# A nanobody against a Streptomyces DUF5753 protein

A single glutamate on a target helix accepts hydrogen bonds from the backbone of the nanobody's CDR2 loop, with largely nonpolar surface on either side. The target is a DUF5753 domain-containing protein from an unclassified Streptomyces, possibly just one domain of it. All structures and binding effects here are computed rather than measured, and may be mistaken.

Target sequence: MNSKPFLGLAPLEADAVSVQEYAVSAVPYLLQTRAYAEEQLRTARPHSIKQLSAQVAARLKRQDRLTGPNPVHYRALIDEAVLRRKARDPQTWTAQLEHLITTAQQPDVSLHVVPFGTGPHHIRSCLELIFFQDGHVVAYTQSSWSGHLVEEPEDVEPLRLAYDLLRDNALTPTQSVTFLRAALEEHTVMERLTAR

Starting nanobody: QVQLQESGGGLVQAGGSLRLSCTASGRTDDIFAWGWFRQAPGKEREFVATVGILFGDEDYADSVKGRFTISRDNAKNTVYLQMNSLKPEDTAVYYCAAVGVPLHPRSAYEIYWGQGTQVTVSS

This is the structural model for those sequences.
Amino acid sequence: MNSKPFLGLAPLEADAVSVQEYAVSAVPYLLQTRAYAEEQLRTARPHSIKQLSAQVAARLKRQDRLTGPNPVHYRALIDEAVLRRKARDPQTWTAQLEHLITTAQQPDVSLHVVPFGTGPHHIRSCLELIFFQDGHVVAYTQSSWSGHLVEEPEDVEPLRLAYDLLRDNALTPTQSVTFLRAALEEHTVMERLTAR
Amino acid sequence: QVQLQESGGGLVQAGGSLRLSCTASGRTDDIFAWGWFRQAPGKEREFVATVGILFGDEDYADSVKGRFTISRDNAKNTVYLQMNSLKPEDTAVYYCAAVGVPLHPRSAYEIYWGQGTQVTVSS
């Protein structure tokens, strides 16, 4: 496996025809609202307000690949852990869940929840598979401090197979919308109960 | 549309324990959270604990943290309140609450209440 300086996912995503992602710690970058992205970036990099605003804008601009004239085909597997690690601001979390539900209904987007009941699996960190028009595929794995681009087909193929197996055990897109709606209602109701 | 039946109240000495139960019947597939509230004589009803049905996240009033535990059994449509290290100031009528999805609009959710069960803690 090669470890190279990583210059950013945005150039790779710009040329992709399909992107498949597994998220375990936070809402996928392509699916974040502005408020959620700002909250997450503030916790990871306590910087000046100007730098934070620029980082938020850059992250949101990557989302143009989902809404432009030639949208990428995007599949996200979202671990239940992501849905349990709520934004600190309750209204930010409400808006983020609403956004996931809305985005899940777009024709080029497939969202799958991976519930805790599926048991252990081999994908231990966030994984992104990027498919190009000429048929080659690269994988990107990321930890908090480093990322690794995997380009060799013999190293990518096991990651593709692991991703496909995880997807096969995830909720369907329809079941996932139902799950997301239940999460939204639980969050809303509990906020109201504690305010009384 | 949803009926709640509490049980488990009674008289207990300070330092003792009680476990309250509340079972929902009727249209229960719309419940998203449980709550326990209590009302002492001459006081307003106050929040004690809540638990979400989907994720099981819990929240507690400061006065009961560390002593009370809420839990639920979704298969039985039942919520529990385990009360340990009871104090005379815990004496109250305890009410089970279930909160469901309103038919419409979303901001008008419904809270279903039990009839209450008396808990008395003697010194």
């Amino acid at each position: 496996m090669n470890s190279k300086p990583f210059l950013g996912l945005a150039p790779l995503e710009a040329d992709a025809v399909s992107v498949q992602e597994y998220a375990v710690s936070a809402v996928p970058y392509l699916l974040q609202t502005r408020a959620y992205a700002e909250e997450q970036l503030r916790t990871a990099r306590p910087h000046s307000i100007k730098q934070l605003s620029a980082q938020v804008a850059a992250r949101l601009k990557r989302q143009d690949r989902l809404t432009g004239p030639n949208p990428v085909h995007y599949r996200a597997l979202i671990d239940e852990a992501v849905l349990r690690r709520k934004a600190r601001d309750p209204q930010t979390w409400t808006a983020q869940l609403e956004h996931l539900i809305t985005t899940a209904q777009q024709p080029d987007v497939s969202l799958h929840v991976v519930p805790f009941g599926t048991g252990p699996h081999h994908i231990r960190s966030c994984l992104e598979l990027i498919f190009f028009q000429d048929g080659h595929v690269v994988a990107y794995t990321q930890s908090s401090w480093s990322g690794h681009l995997v380009e060799e087909p013999e190293d990518v193929e096991p990651l593709r197979l692991a991703y496909d197996l995880l997807r096969d055990n995830a909720l369907t897109p329809t079941q996932s919308v139902t799950f997301l709606r239940a999460a939204l209602e639980e969050h809303t109701v509990m906020e109201r109960l504690t305010a009384r | 549309q949803v009926q709640l039946q509490e049980s488990g109240g009674g008289l207990v000495q300070a330092g003792g324990s009680l476990r309250l139960s509340c079972t929902a019947s009727g249209r229960t597939d719309d419940i998203f959270a449980w709550g326990w509230f209590r009302q002492a004589p001459g006081k307003e009803r106050e929040f004690v604990a809540t638990v979400g049905i989907l994720f099981g996240d819990e929240d507690y009033a400061d006065s009961v943290k560390g002593r009370f535990t809420i839990s639920r059994d979704n298969a039985k449509n039942t919520v529990y309140l385990q009360m340990n290290s009871l104090k005379p100031e815990d004496t109250a009528v305890y009410y089970c609450a279930a909160v469901g999805v309103p038919l419409h609009p979303r901001s008008a959710y419904e809270i279903y209440w039990g009839q209450g069960t008396q808990v008395t803690v003697s010194s």

Numbering runs sequentially along each chain, without an antibody scheme. The glutamate is target Glu186, held by the backbone of binder Ile53, Leu54 and Phe55. Farther along the helix, target Val189, Arg192, Leu193 and Thr194 meet the binder's CDR3 and framework. Each design is built from and compared with the incumbent, the best design so far.

## The CDR2 tip

Problem: Binder Phe55 rests against target Glu80, Leu83, Arg84, Phe179, Ala183 and Glu186. How is predicted binding affected by Phe55His?

Solution: Very negatively, and the incumbent stays. The model cannot place this variant reliably. Histidine keeps a ring but is more polar, probably a poor match for target Leu83 and Phe179.

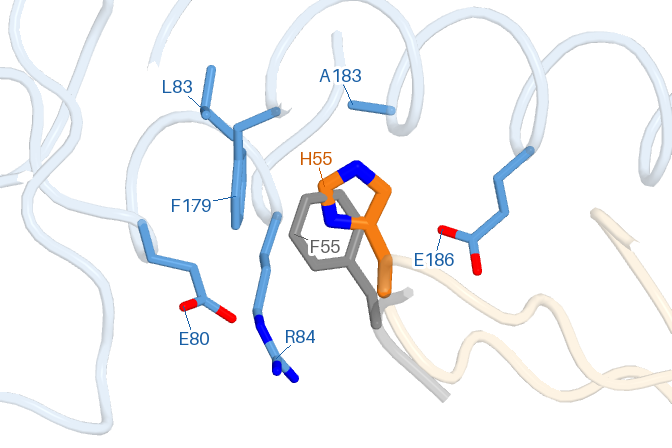
Phe55His overlaid on the incumbent's pose near target Leu83, Phe179 and Glu186, with the old side chain gray, the new one orange and target residues blue. Only one of the repeated predictions is pictured each time, with dashes for its possible hydrogen bonds; some don't hold up in repeat predictions, and the text doesn't count them.

Problem: Does Phe55Arg, which replaces the same ring between target Leu83, Arg84 and Phe179, cost us anything in predicted binding?

Solution: Yes, a great deal, and it is dropped. Again no dependable pose emerges. Despite the nearby glutamates, the pocket seems to favor a nonpolar occupant, and target Arg84 may repel the added charge.

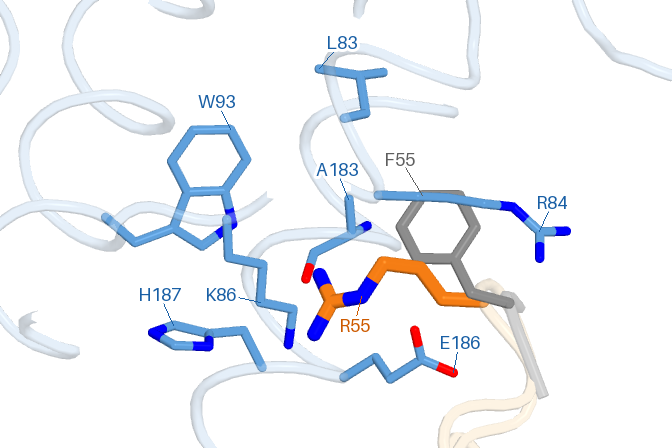
Phe55Arg overlaid on the incumbent's pose near target Leu83, Arg84 and Glu186.

Problem: Binder Leu54 lies against target Phe179, Ala182 and Ala183. What is the call on Leu54Phe: keep, cut, or indifferent?

Solution: Cut; predicted binding worsens. The ring retains those partners and adds side-chain contact with target Glu186, while binder Ala33 reaches target Val189. However, binder Phe55 stops nestling against target Glu186, and binder Val101 leaves target Glu185. The extra bulk may displace its neighbors.

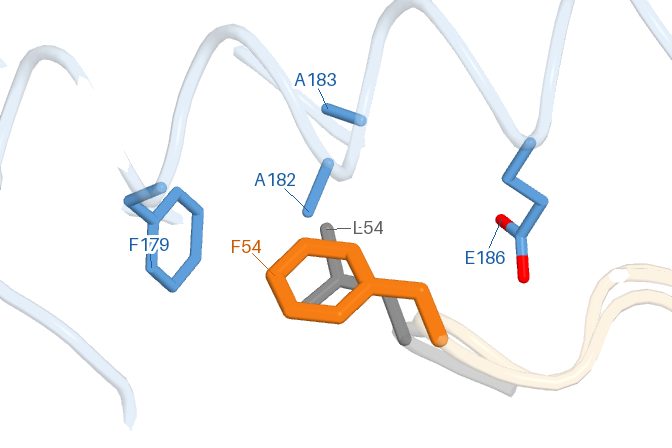
Leu54Phe beside target Phe179, Ala182, Ala183 and Glu186.

## Around the Glu186 contact

Problem: Binder Phe32, in CDR1, covers target Ala182 and Glu185. Binder Val51 grazes target Met190, and binder Ile111 has no consistent partner. Is modelled binding tighter or looser after Phe32Met/Val51Pro/Ile111Arg?

Solution: Much looser, with no trustworthy pose, so the incumbent stands. Proline could disrupt the strand entering CDR2, but the substitutions cannot be judged separately.

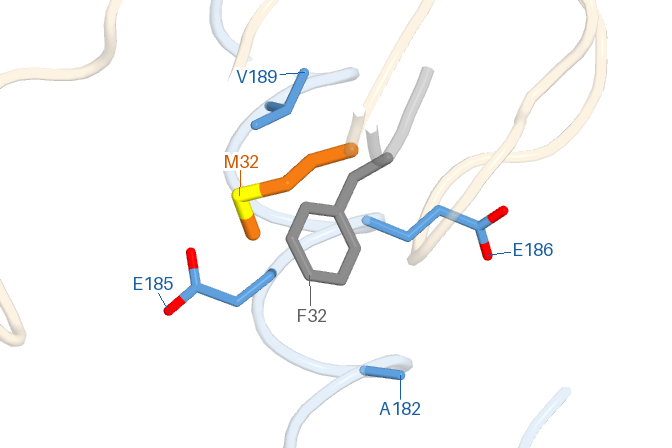
Phe32Met overlaid on the incumbent's pose near target Ala182, Glu185, Glu186 and Val189.

Problem: Binder Ile53 engages target Glu186 through a backbone hydrogen bond. Identify the impact of Ile53Leu on predicted binding strength.

Solution: It decreases sharply, and the design is discarded. The hydrogen bond survives and binder Leu54 settles against target Glu186, but Leu54 loses target Phe179 and binder Phe55 loses target Leu83. The loop tip may sit differently, though the contacts hardly explain so large a drop.

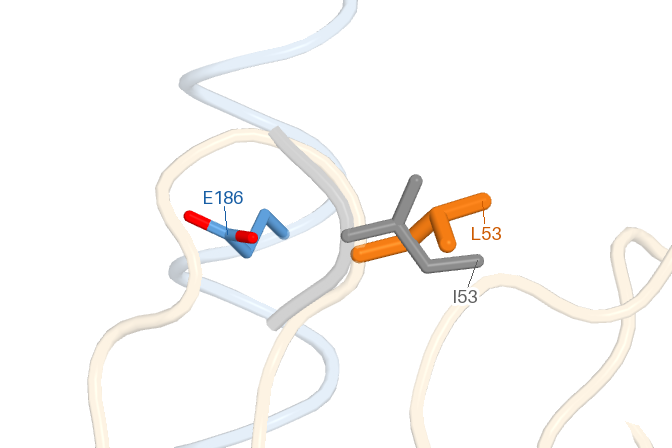
Ile53Leu beside target Glu186.

Problem: Binder Ile53 bonds to target Glu186, binder Phe55 fills the pocket at target Leu83 and Phe179, and binder Asp57 sits near the like-charged Glu186. Does Ile53Lys/Phe55Leu/Asp57Arg sacrifice predicted binding strength?

Solution: No, strength improves, and this becomes the incumbent. Binder Lys53 preserves the backbone bond, and binder Leu55 keeps the pocket contacts except target Ala183. Binder Arg57 forms a salt bridge with target Glu191, hydrogen-bonds to target His187 and leans on target Met190 and Lys86, despite the lysine's positive charge. Binder Thr50 also gains target Met190. Trading repulsion for a salt bridge is a plausible benefit, but no substitution is tested alone.

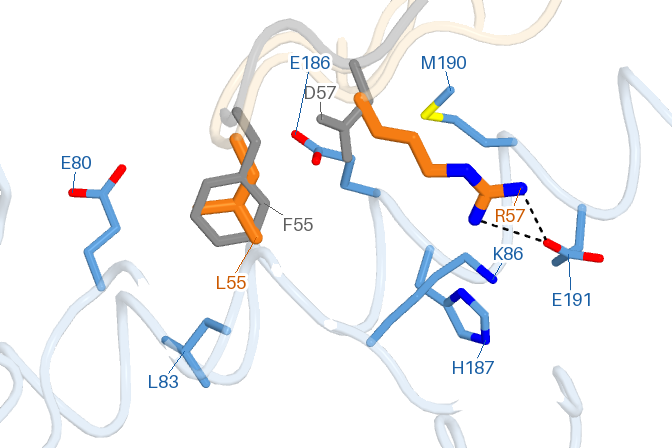
Phe55Leu and Asp57Arg among target Leu83, Lys86, Glu186, His187, Met190 and Glu191.

Problem: Binder Gly56 only brushes target Glu186. How is predicted binding affected by Gly56Asn?

Solution: Negatively, so glycine stays. The asparagine merely skims target Arg84 and Glu186. Binder Thr50 gains target Leu193, but binder Phe32 loses target Ala182 and binder Leu55 loses its packing against target Glu186. The turn may rely on backbone geometry that glycine adopts most easily.

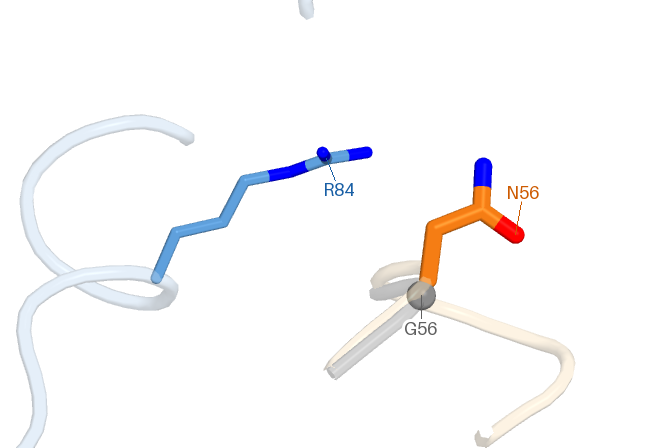
Gly56Asn beside target Arg84.

Problem: Binder Phe32 covers target Ala182 and Glu185. Binder Gly52 and Gly56 lightly touch target Glu186, with Gly52 also near target Met190. Does Phe32Ala/Gly52Pro/Gly56Phe cost us anything in modelled binding?

Solution: Yes, heavily, and it is set aside. The model finds no convincing arrangement. Removing a ring and constraining both glycine positions could each contribute.

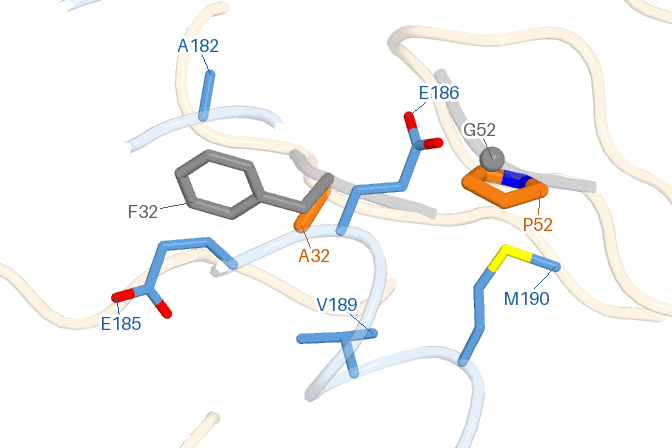
Phe32Ala and Gly52Pro overlaid on the incumbent's pose near target Ala182, Glu185, Glu186 and Met190.

Problem: Binder Gly52 skirts target Glu186 and Met190, binder Leu54 covers target Phe179, Ala182 and Ala183, and binder Arg57 pairs with target Glu191. Keep, cut, or indifferent on Gly52Asn/Leu54Ala/Arg57Tyr?

Solution: Cut; predicted binding is far worse and the pose uncertain. Alanine offers less nonpolar surface and tyrosine cannot form the salt bridge, though neither can be singled out.

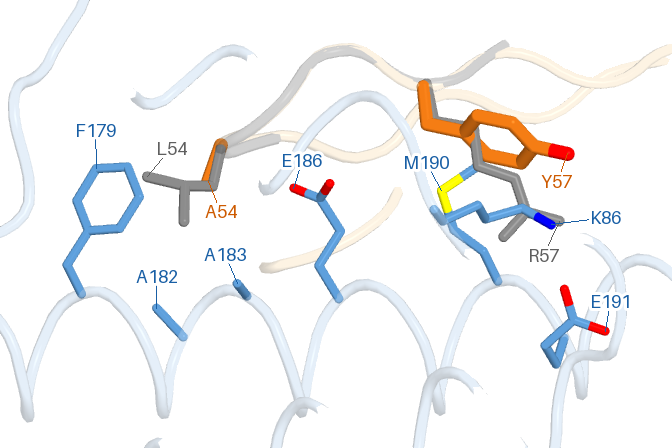
Arg57Tyr and Leu54Ala overlaid on the incumbent's pose near target Lys86, Phe179, Ala183 and Glu191.

Problem: Binder Leu54 still lies on target Phe179, Ala182 and Ala183, but its neighbors are now Lys53 and Leu55. Is predicted binding tighter or looser after Leu54Phe in this setting?

Solution: Looser, so leucine remains. The ring again adds target Glu186. Binder Gly56 gains a backbone bond to that glutamate, binder Phe37 reaches target Arg196, and binder Phe32 trades target Ala182 for Val189. Yet binder Leu55 loses target Glu80 and Leu83. In both settings, a larger residue 54 appears to unsettle residue 55.

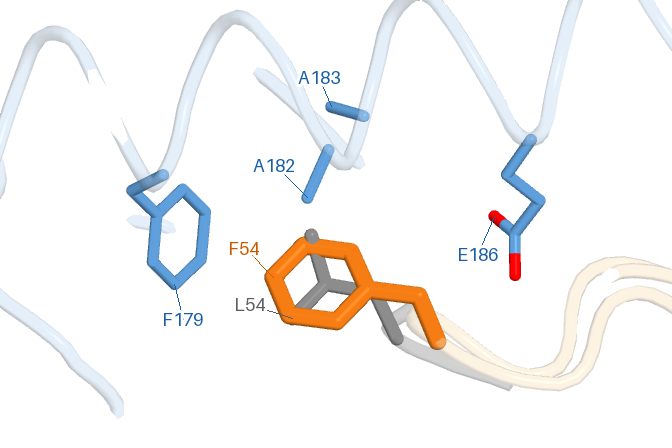
Leu54Phe against target Phe179, Ala182, Ala183 and Glu186.

## The CDR2 flanks

Problem: Binder Thr50, at the base of CDR2, contacts target Met190. Identify the impact of Thr50Pro on predicted binding strength.

Solution: It falls steeply, and threonine is retained. No reliable complex is modelled. Proline lacks a backbone amide hydrogen and probably distorts the strand supporting the loop.

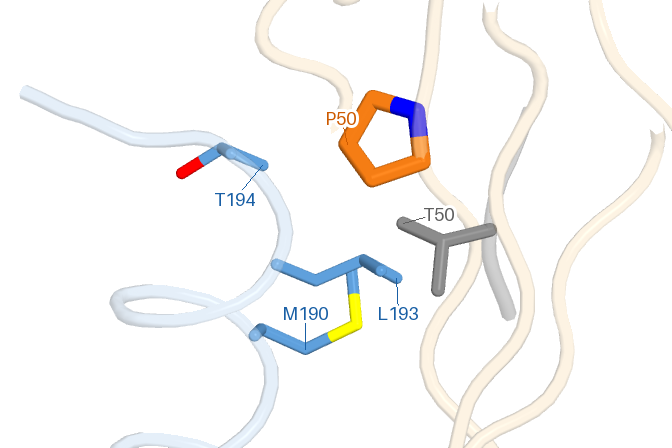
Thr50Pro near target Met190, Leu193 and Thr194.

Problem: Binder Lys53 bonds to target Glu186, binder Arg57 contacts target Lys86, His187, Met190 and Glu191, and binder Asp59 touches target Thr194. Does Lys53Tyr/Arg57Trp/Asp59Trp sacrifice modelled binding strength?

Solution: Yes, severely, and the incumbent holds. The binder shifts, and its Tyr53 loses the backbone bond. Binder Trp57 enters the pocket at target Leu83 and Phe179, hydrogen-bonding to target Glu80, while binder Trp59 meets target Arg84, Lys86 and Met190. Binder Leu54 loses target Phe179 and Ala183. The new contacts apparently fail to compensate for the displaced loop and missing salt bridge.

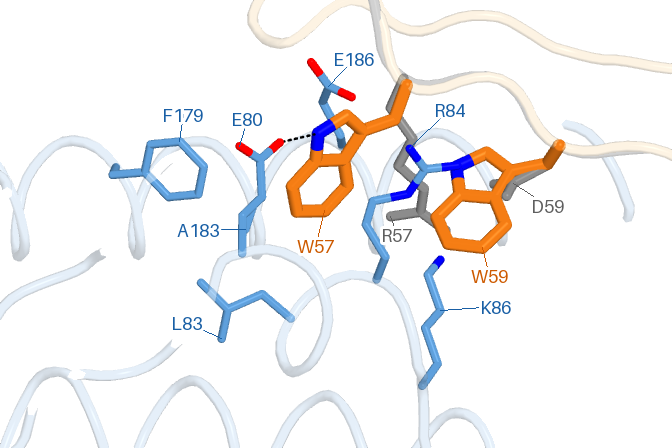
Arg57Trp and Asp59Trp near target Glu80, Leu83, Arg84, Lys86 and Phe179, with the old binder overlaid on the new pose.

Problem: Binder Val51 grazes target Met190, binder Leu54 covers the patch at target Phe179, and binder Asp59 touches target Thr194. How is predicted binding affected by Val51Lys/Leu54Asp/Asp59Pro?

Solution: Very negatively, and none is carried forward. The pose is unresolved. Aspartate would put charge on a nonpolar patch beside target Glu186, but the lysine or proline could also disturb the fold.

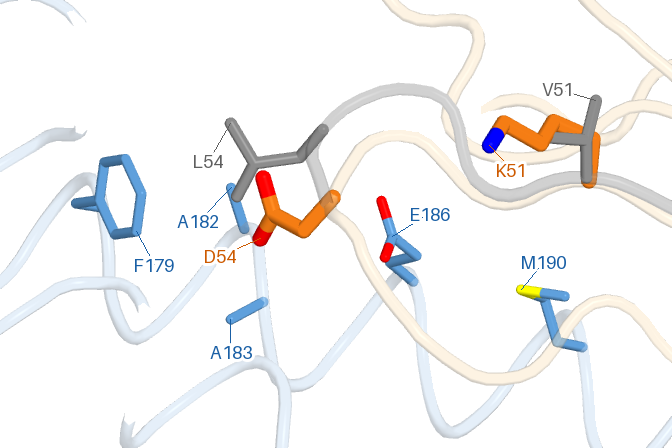
Leu54Asp and Val51Lys overlaid on the incumbent's pose near target Phe179, Glu186 and Met190.

## CDR3 and the interface rim

Problem: In the incumbent, binder Tyr109 of CDR3 rests on target Val189 and Arg192. Does Tyr109Leu cost us anything in predicted binding?

Solution: No, it gains binding and becomes the incumbent. Leucine keeps both partners and adds target Leu193. Binder Ser107 gains a backbone bond to target Arg192 and binder Phe32 reaches target Glu186, although binder Arg57 loses its bond to target His187. The smaller aliphatic side chain may let CDR3 fit the helix more closely.

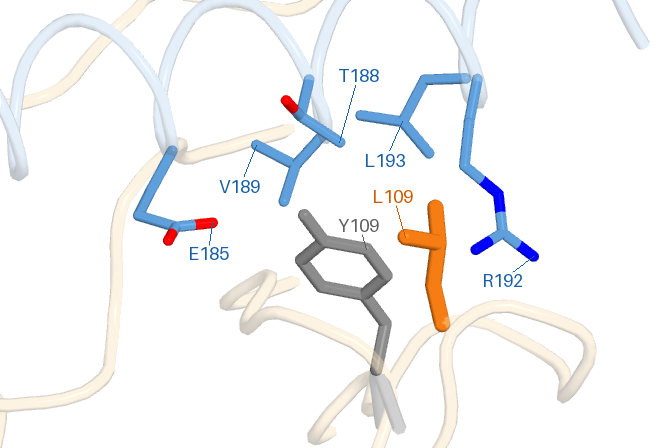
Tyr109Leu beside target Val189, Arg192 and Leu193.

Problem: Binder Phe32 covers target Ala182, Glu185 and Glu186, binder Gly56 brushes target Glu186, and binder Arg57 pairs with target Glu191. What is the call on Phe32Ser/Gly56Arg/Arg57Tyr: keep, cut, or indifferent?

Solution: Cut; predicted binding is much weaker. Binder Ser32 touches only target Val189, and binder Arg56 makes little contact. Binder Tyr57 bonds to the backbone of target Leu83 and lies against target Arg84, Lys86 and Met190, but the salt bridge is gone. Binder Leu55 also loses packing against target Glu186. These losses probably act together.

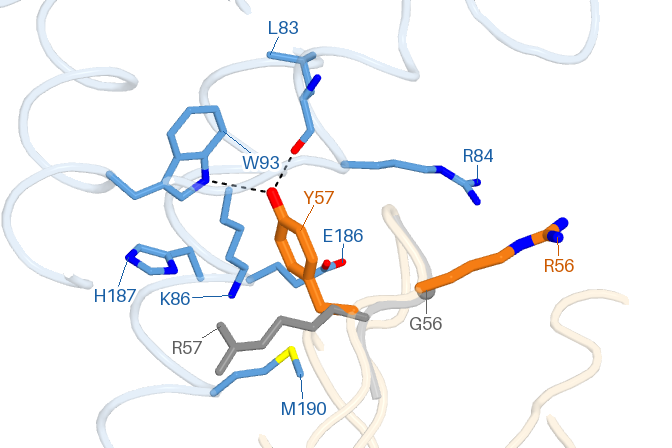
Arg57Tyr and Gly56Arg near target Leu83, Arg84, Lys86, Glu186 and Met190.

## What the target wants

The best design carries Ile53Lys/Phe55Leu/Asp57Arg/Tyr109Leu. It is predicted to bind far better than the start, with a confidently modelled interface.

Final nanobody: QVQLQESGGGLVQAGGSLRLSCTASGRTDDIFAWGWFRQAPGKEREFVATVGKLLGREDYADSVKGRFTISRDNAKNTVYLQMNSLKPEDTAVYYCAAVGVPLHPRSALEIYWGQGTQVTVSS

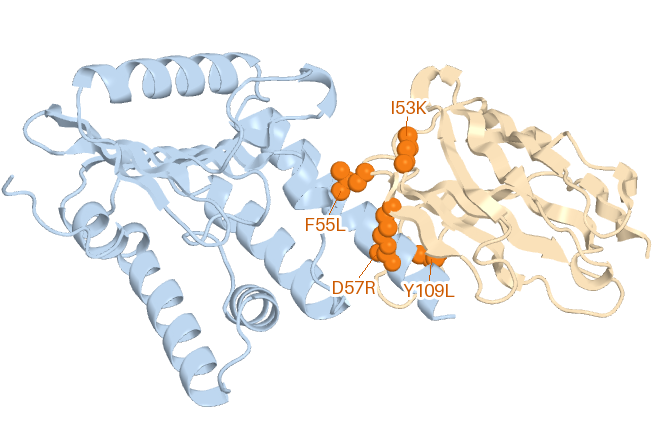
The final complex, with the target pale blue, the binder pale orange and side chains that differ from the start as orange spheres.

The predictions favor a CDR2 whose backbone at positions 53 to 55 grips target Glu186. Binder position 54 suits leucine over phenylalanine on target Phe179, Ala182 and Ala183. Position 55 suits a nonpolar residue, leucine or phenylalanine, against target Leu83, Arg84 and Phe179. Arginine at binder position 57 reaches target Glu191, though its benefit is seen only together with Lys53 and Leu55.

Farther along the helix, the models favor leucine at binder position 109 against target Val189, Arg192 and Leu193, with nearby CDR3 backbone bonding to that arginine. Binder Phe37, Phe47 and Val99 add nonpolar contact around target Leu193 and Thr194, while binder Phe32 covers target Ala182 and Glu185.

The predictions argue against histidine or arginine at binder position 55, proline at 50, asparagine in place of Gly56, and leucine in place of the original Ile53. Replacing binder Phe32 or Gly52, or putting an aromatic residue at 57, also fares poorly, but only combined substitutions supply that evidence.